Student: The target is an Arc-like DNA binding domain-containing protein from Streptosporangiaceae, possibly just one domain of it.

Target sequence: MELRLRLPDEIHSRLRTVADEDGNSLNTEIVIAIEEHLARRQTSAVRAIARKVAQRDAELLHRLSQ

Starting 90-residue minibinder: MSELEKERQEYTEKAIPNAIEHFKNLVKSIDSAKISKEDRKDLYKFAVEIAKKRIDDMNEILEKMPLSPEVVKIIEDFKKFYEELKKKAQ

Backbone model:
Amino acid sequence: MELRLRLPDEIHSRLRTVADEDGNSLNTEIVIAIEEHLARRQTSAVRAIARKVAQRDAELLHRLSQ
Amino acid sequence: MSELEKERQEYTEKAIPNAIEHFKNLVKSIDSAKISKEDRKDLYKFAVEIAKKRIDDMNEILEKMPLSPEVVKIIEDFKKFYEELKKKAQ
């Protein structure tokens, strides 16, 4: 699937530099960056769930154990 | 046993399986997340710490009040689940 991106000139220039350093096309570098961004967002979402699970029942079970 | 103690026991018998279910749903979310191997292991380590505290609390509950054989089995099965979870966190 293809899409058209409008990048600010500075972002485009920085991506080209990084792509050249990695030995990648610009497209490959953008895909890697998007994949990393999406993974970080999902890690944050799951961590938030973990905190809620830790709090949700922990105070109750601890009180019942006392 | 007083009516208050009986009500506490009945509440606890529901609370324990519910807490285990919520925890297992968390682990399923970690299993299925599209995240790096490093982040997944960190989340499993966090889940291990949660499970450890819950097991400690459940063991203390077992020392202080009678629970049905069904709930005792659920707790013992959860301890086995915890041991498998520790392997994922390595």

How does the binder sit?

Tutor: Two binder helices and their connecting loop lie along the target's C-terminal helix. The loop meets target Gln42 and Thr43, while the helices follow a mostly nonpolar stripe from target Val46 to Leu64. All structures and binding effects here come from computation, not measurement.

Student: The first candidate pairs Leu26His with Glu60Asp. In the binder's first helix, Leu26 rests against target Ile49, Ala50 and Val53; in its second, Glu60 grazes target Ser65 and Gln66. Can I order this without risking binding?

Tutor: No, predicted binding drops sharply, and no reliable bound arrangement emerges. Polar histidine may suit that greasy patch poorly, but this pair alone cannot assign blame.

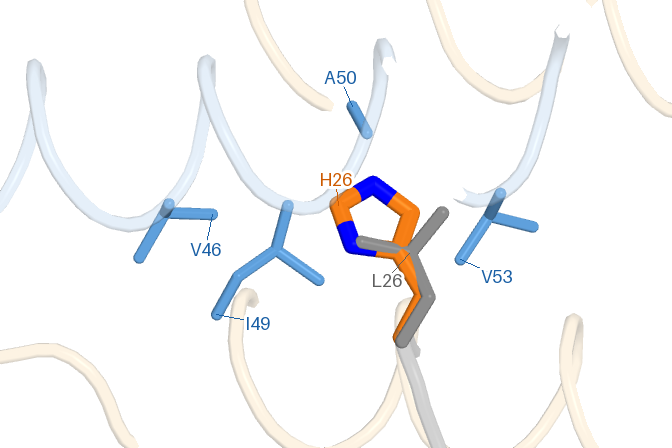
Leu26His near target Val46, Ile49, Ala50 and Val53, with the old side chain gray, the new one orange and target residues blue. Each close-up shows one of several predicted models, with close polar atoms joined by dashes; the description keeps to bonds found in a majority of the models.

Student: Back to the start, then. Phe46, in the second helix, lies against target Ala50 and Arg51. How would you classify Phe46Met?

Tutor: Predicted binding is essentially unchanged. Methionine touches target Arg47 and Ala50, so a flexible nonpolar chain seems able to replace the ring. We keep the starting design.

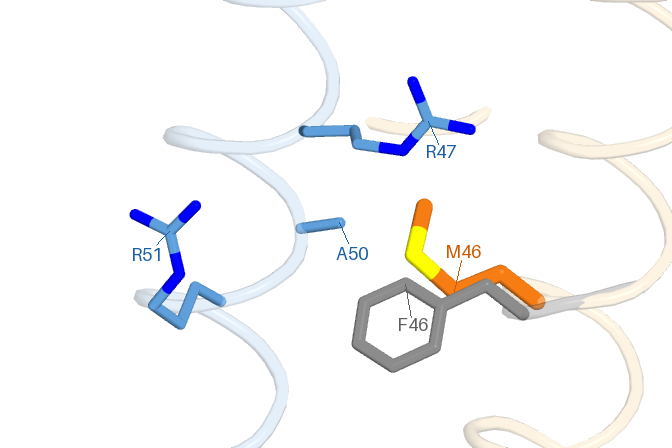
Phe46Met beside target Arg47, Ala50 and Arg51.

Student: Is Glu60Asp alone neutral, given that light contact with the target's tip?

Tutor: Yes, it is predicted to be neutral, and is not kept. Aspartate retains the charge and still brushes target Ser65. That points to Leu26His as the likely cause of the earlier collapse.

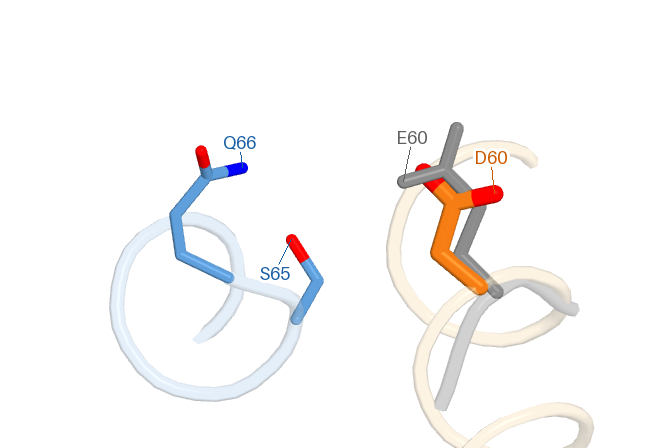
Glu60Asp near target Ser65 and Gln66.

Student: Thr12, in the first helix, leans on target Leu64. Is Thr12Ser safe to order?

Tutor: Yes, binding should hold steady. Lacking the methyl group, serine only skims that leucine, so the contact seems dispensable. Threonine stays.

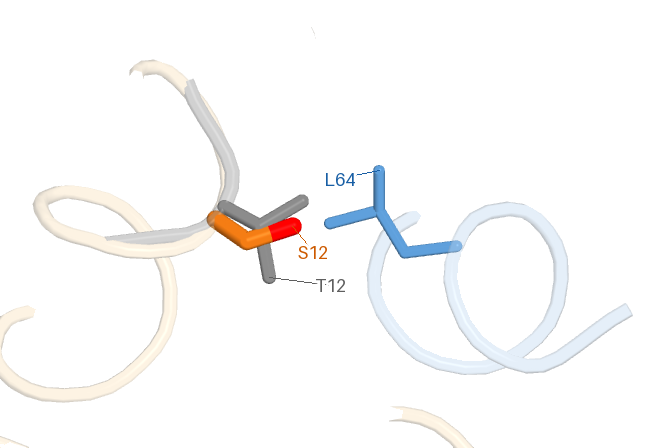
Thr12Ser beside target Leu64.

Student: In the binder's loop, Ala33 touches target Gln42, and Ile35 touches target Gln42 and Thr43. Do Ala33Ser and Ile35Leu together raise binding, lower it or leave it alone?

Tutor: They lower it greatly in the prediction, leaving no trustworthy complex. Added polarity or altered branching might unsettle the loop, but I cannot separate the two. Both are dropped.

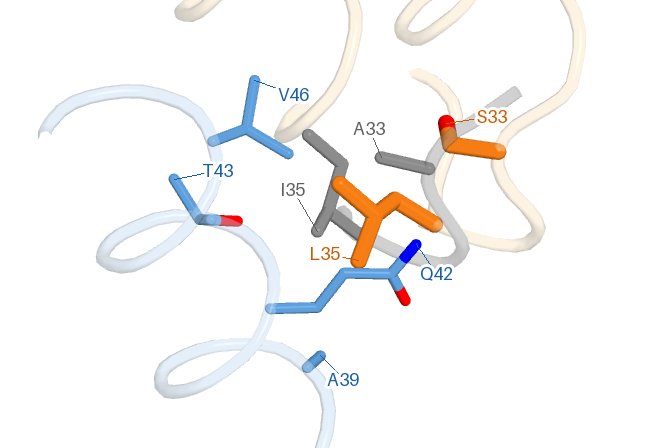
Ala33Ser and Ile35Leu near target Ala39, Gln42, Thr43 and Val46.

Student: Is Ala33Arg, at that same contact with target Gln42, a neutral change?

Tutor: Yes, it is modelled as neutral. Arginine hydrogen-bonds to target Gln42 and reaches target Val46, while binder Lys34 loses its backbone bond to that glutamine. The exchange may simply balance out, and we keep alanine.

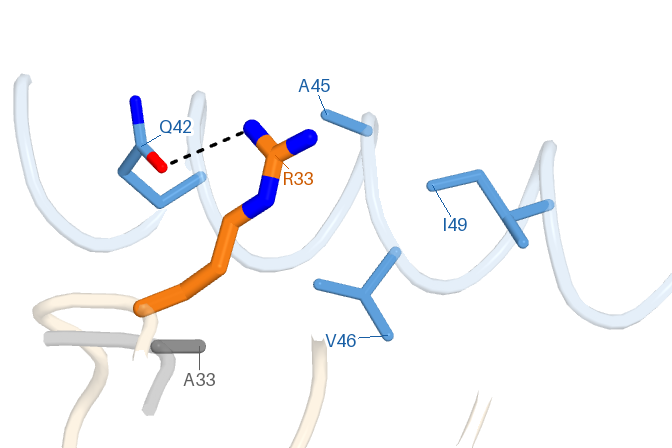
Ala33Arg near target Gln42, Ala45, Val46 and Ile49.

Student: Lys64, in the second helix, rests on target Ser65 and hydrogen-bonds to the backbone of target Ser65 and Gln66. Could I order Lys64Arg without losing binding?

Tutor: Yes, expect similar binding. Arginine, also a long positive donor, preserves the bond to target Ser65, but offers no reason to switch.

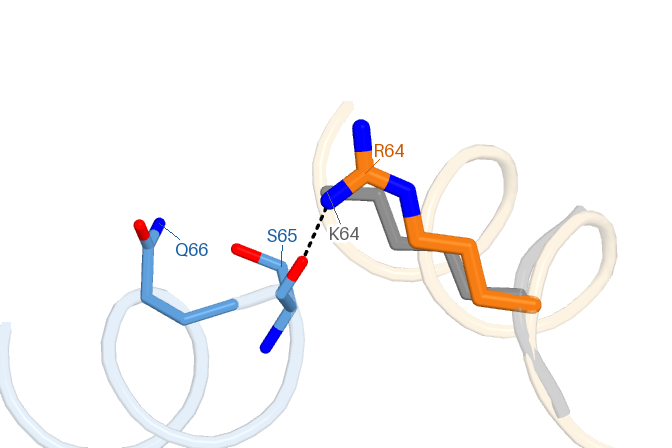
Lys64Arg beside target Ser65 and Gln66.

Student: And how would you classify Lys64Asn, which shortens that side chain and removes its charge?

Tutor: Unchanged, by prediction, so lysine stays. Asparagine loses the hydrogen bonds and hardly reaches target Ser65. Those bonds at the target's presumably mobile end may be worth little.

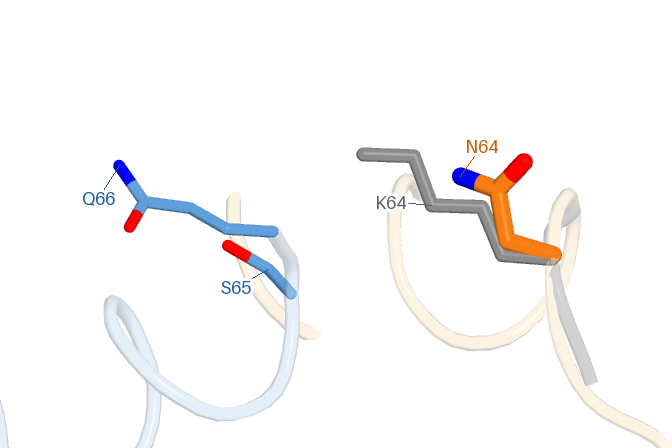
Lys64Asn beside target Ser65 and Gln66.

Student: Next come Ser29Thr and Glu63Lys. Ser29, in the first helix, just brushes target Val46; Glu63, in the second, has no lasting contact with the target. Is the pair neutral?

Tutor: No, it is predicted to be beneficial, and becomes the best design so far. Thr29 settles against target Val46, and binder His22 gains a hydrogen bond to target Arg56. Lys63 remains out of steady contact. Threonine's methyl plausibly suits the valine, though the charge reversal could also contribute.

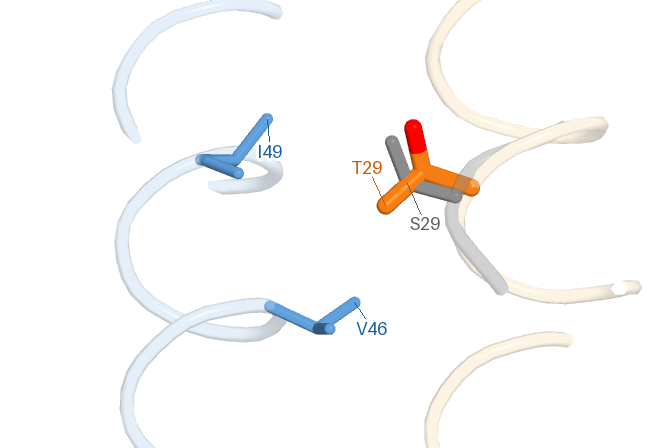
Ser29Thr near target Val46 and Ile49.

Student: Building on that, Phe23 in the first helix only grazes target Val53. Can I safely order Phe23Val?

Tutor: Yes, binding should improve, making this the best design so far. Valine touches target Val53 just as lightly. Binder Arg54 gives up a salt bridge with target Asp57, and gains contact with target Ala58 and a bond to the backbone of target Ala54. Removing the ring may let the helices settle differently, but the contacts don't clearly explain the gain.

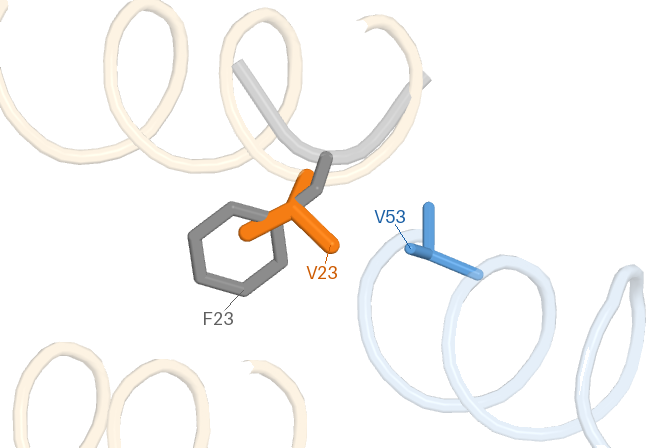
Phe23Val near target Val53.

Student: Binder Phe46 still lies against target Ala50 and Arg51. How do you classify Phe46Met in this background?

Tutor: Computed binding is again unchanged. Methionine shifts to target Arg47 and Ala50 as before, suggesting that aromaticity is optional. Phenylalanine stays.

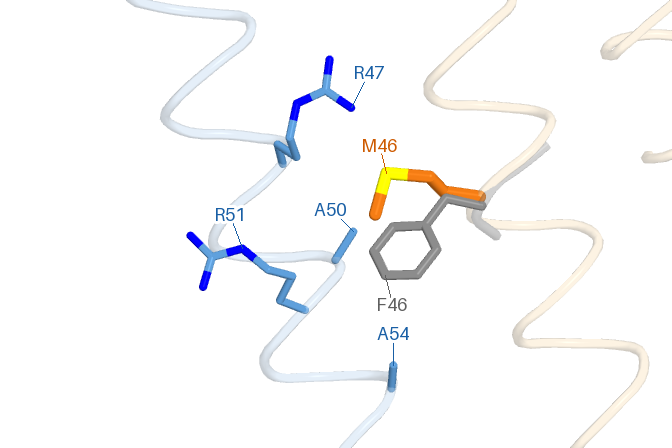
Phe46Met near target Arg47, Ala50, Arg51 and Ala54.

Student: Another candidate combines Phe46Thr, at that same site, with Ala19Pro. Ala19, in the first helix, touches target Asp57 and Leu61. Is this neutral?

Tutor: Yes, the prediction is about level, and neither is kept. Proline retains alanine's partners, threonine scarcely meets target Ala50, and binder Arg8 and Thr12 stop nestling against target Leu64. Proline usually strains a helix, and the contacts don't explain this tolerance.

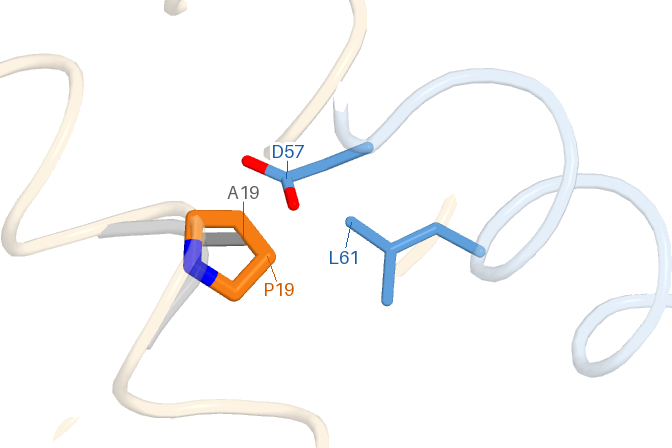
Ala19Pro beside target Asp57 and Leu61.

Student: Binder Lys64 now both touches and hydrogen-bonds to target Ser65 and Gln66. Would ordering Lys64Ser put binding at risk?

Tutor: No, binding should stay about the same, although serine makes no persistent contact. Like the arginine and asparagine results, this suggests the position contributes little. We keep lysine.

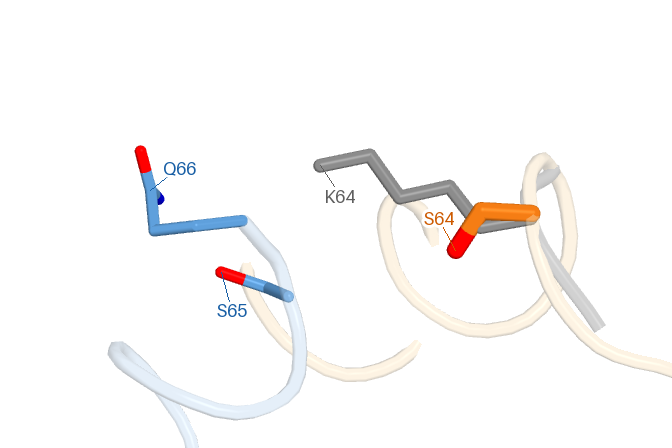
Lys64Ser near target Ser65 and Gln66.

Student: Arg54, in the second helix, lies against target Asp57 and Ala58 and hydrogen-bonds to the backbone of target Val53 and Ala54. How would you classify Arg54Met?

Tutor: Predicted binding increases, and this becomes the best design so far. Methionine gives up those bonds and fits against target Ala58 and Leu61. Nearby, binder Ile50 gains contact with target Ala50, and binder His22 with target Asp57. A long uncharged chain probably suits this nonpolar stretch better, since burying a charge means stripping away its water.

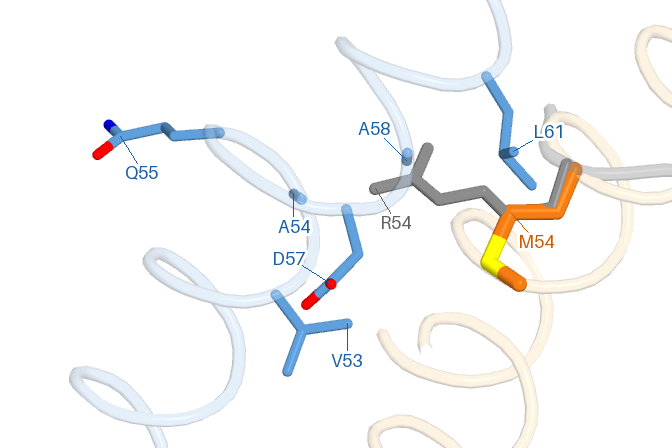
Arg54Met among target Val53, Ala54, Gln55, Asp57, Ala58 and Leu61.

Student: On that design, Tyr11 in the first helix covers target Leu60 and Leu64, and Ile50 in the second meets target Ala50 and Ala54. Are Tyr11Phe and Ile50Thr neutral together?

Tutor: Yes, neutral in the prediction, so neither carries forward. Phenylalanine covers the same leucines, suggesting that the hydroxyl is unnecessary. Threonine holds only target Ala54, which binder Phe46 now also reaches, perhaps compensating.

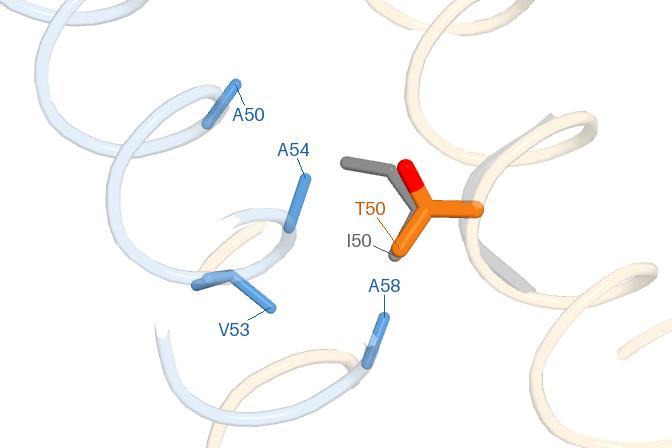
Ile50Thr near target Ala50, Val53, Ala54 and Ala58.

Student: In the loop, Lys34's backbone hydrogen-bonds to target Gln42, and Ile35 rests on target Gln42 and Thr43. Can I order Lys34Thr with Ile35His and expect to keep binding?

Tutor: No, binding likely drops. Thr34 loses the backbone bond and merely skims target Thr43 and Val46. His35 touches target Ala39 and hydrogen-bonds to target Gln42, but no longer rests on target Thr43. Binder Ala33 loses its contact with target Gln42, and binder Asp39 its salt bridge with target Arg40. The loop probably sits less well, though either mutation could be responsible. Both are discarded.

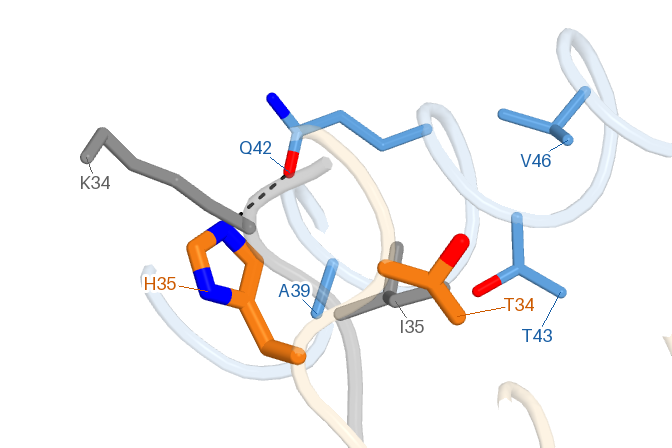
Lys34Thr and Ile35His near target Ala39, Gln42, Thr43 and Val46.

Student: Which design comes out best overall?

Tutor: The one carrying Phe23Val, Ser29Thr, Arg54Met and Glu63Lys. It is predicted to bind far better than the start, with a confidently modelled interface.

Final sequence: MSELEKERQEYTEKAIPNAIEHVKNLVKTIDSAKISKEDRKDLYKFAVEIAKKMIDDMNEILKKMPLSPEVVKIIEDFKKFYEELKKKAQ

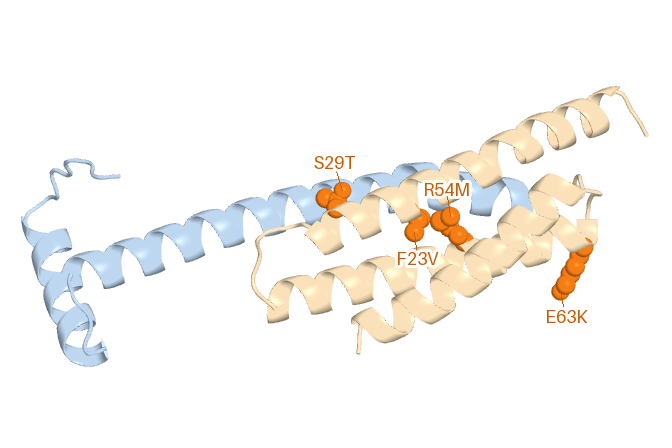
The final complex, with the target pale blue, the binder pale orange and side chains that differ from the start as orange spheres.

Student: So what does this target want from a binder?

Tutor: The predictions favor nonpolar cover along its helix: binder Leu26 against target Ile49 and Ala50, Met54 against target Ala58 and Leu61, and an aromatic ring at binder position 11 over target Leu60 and Leu64. They prefer valine to phenylalanine at binder position 23, and favor Thr29 beside target Val46, though only as tested with Lys63.

Polar contacts flank that stripe. Binder His22 bonds to target Asp57, binder Asp39 to target Arg40 and Thr43, and binder Asp57 to target His62 and Ser65, although no candidate tests those binder positions directly. Binder positions 12, 46, 60 and 64 tolerate the substitutions tried, with no predicted gain.

The predictions argue against histidine at binder position 26 and a charged arginine at 54. They also favor leaving the binder's loop around Ile35 intact, since both candidates that alter that residue along with a neighbor are predicted to bind worse.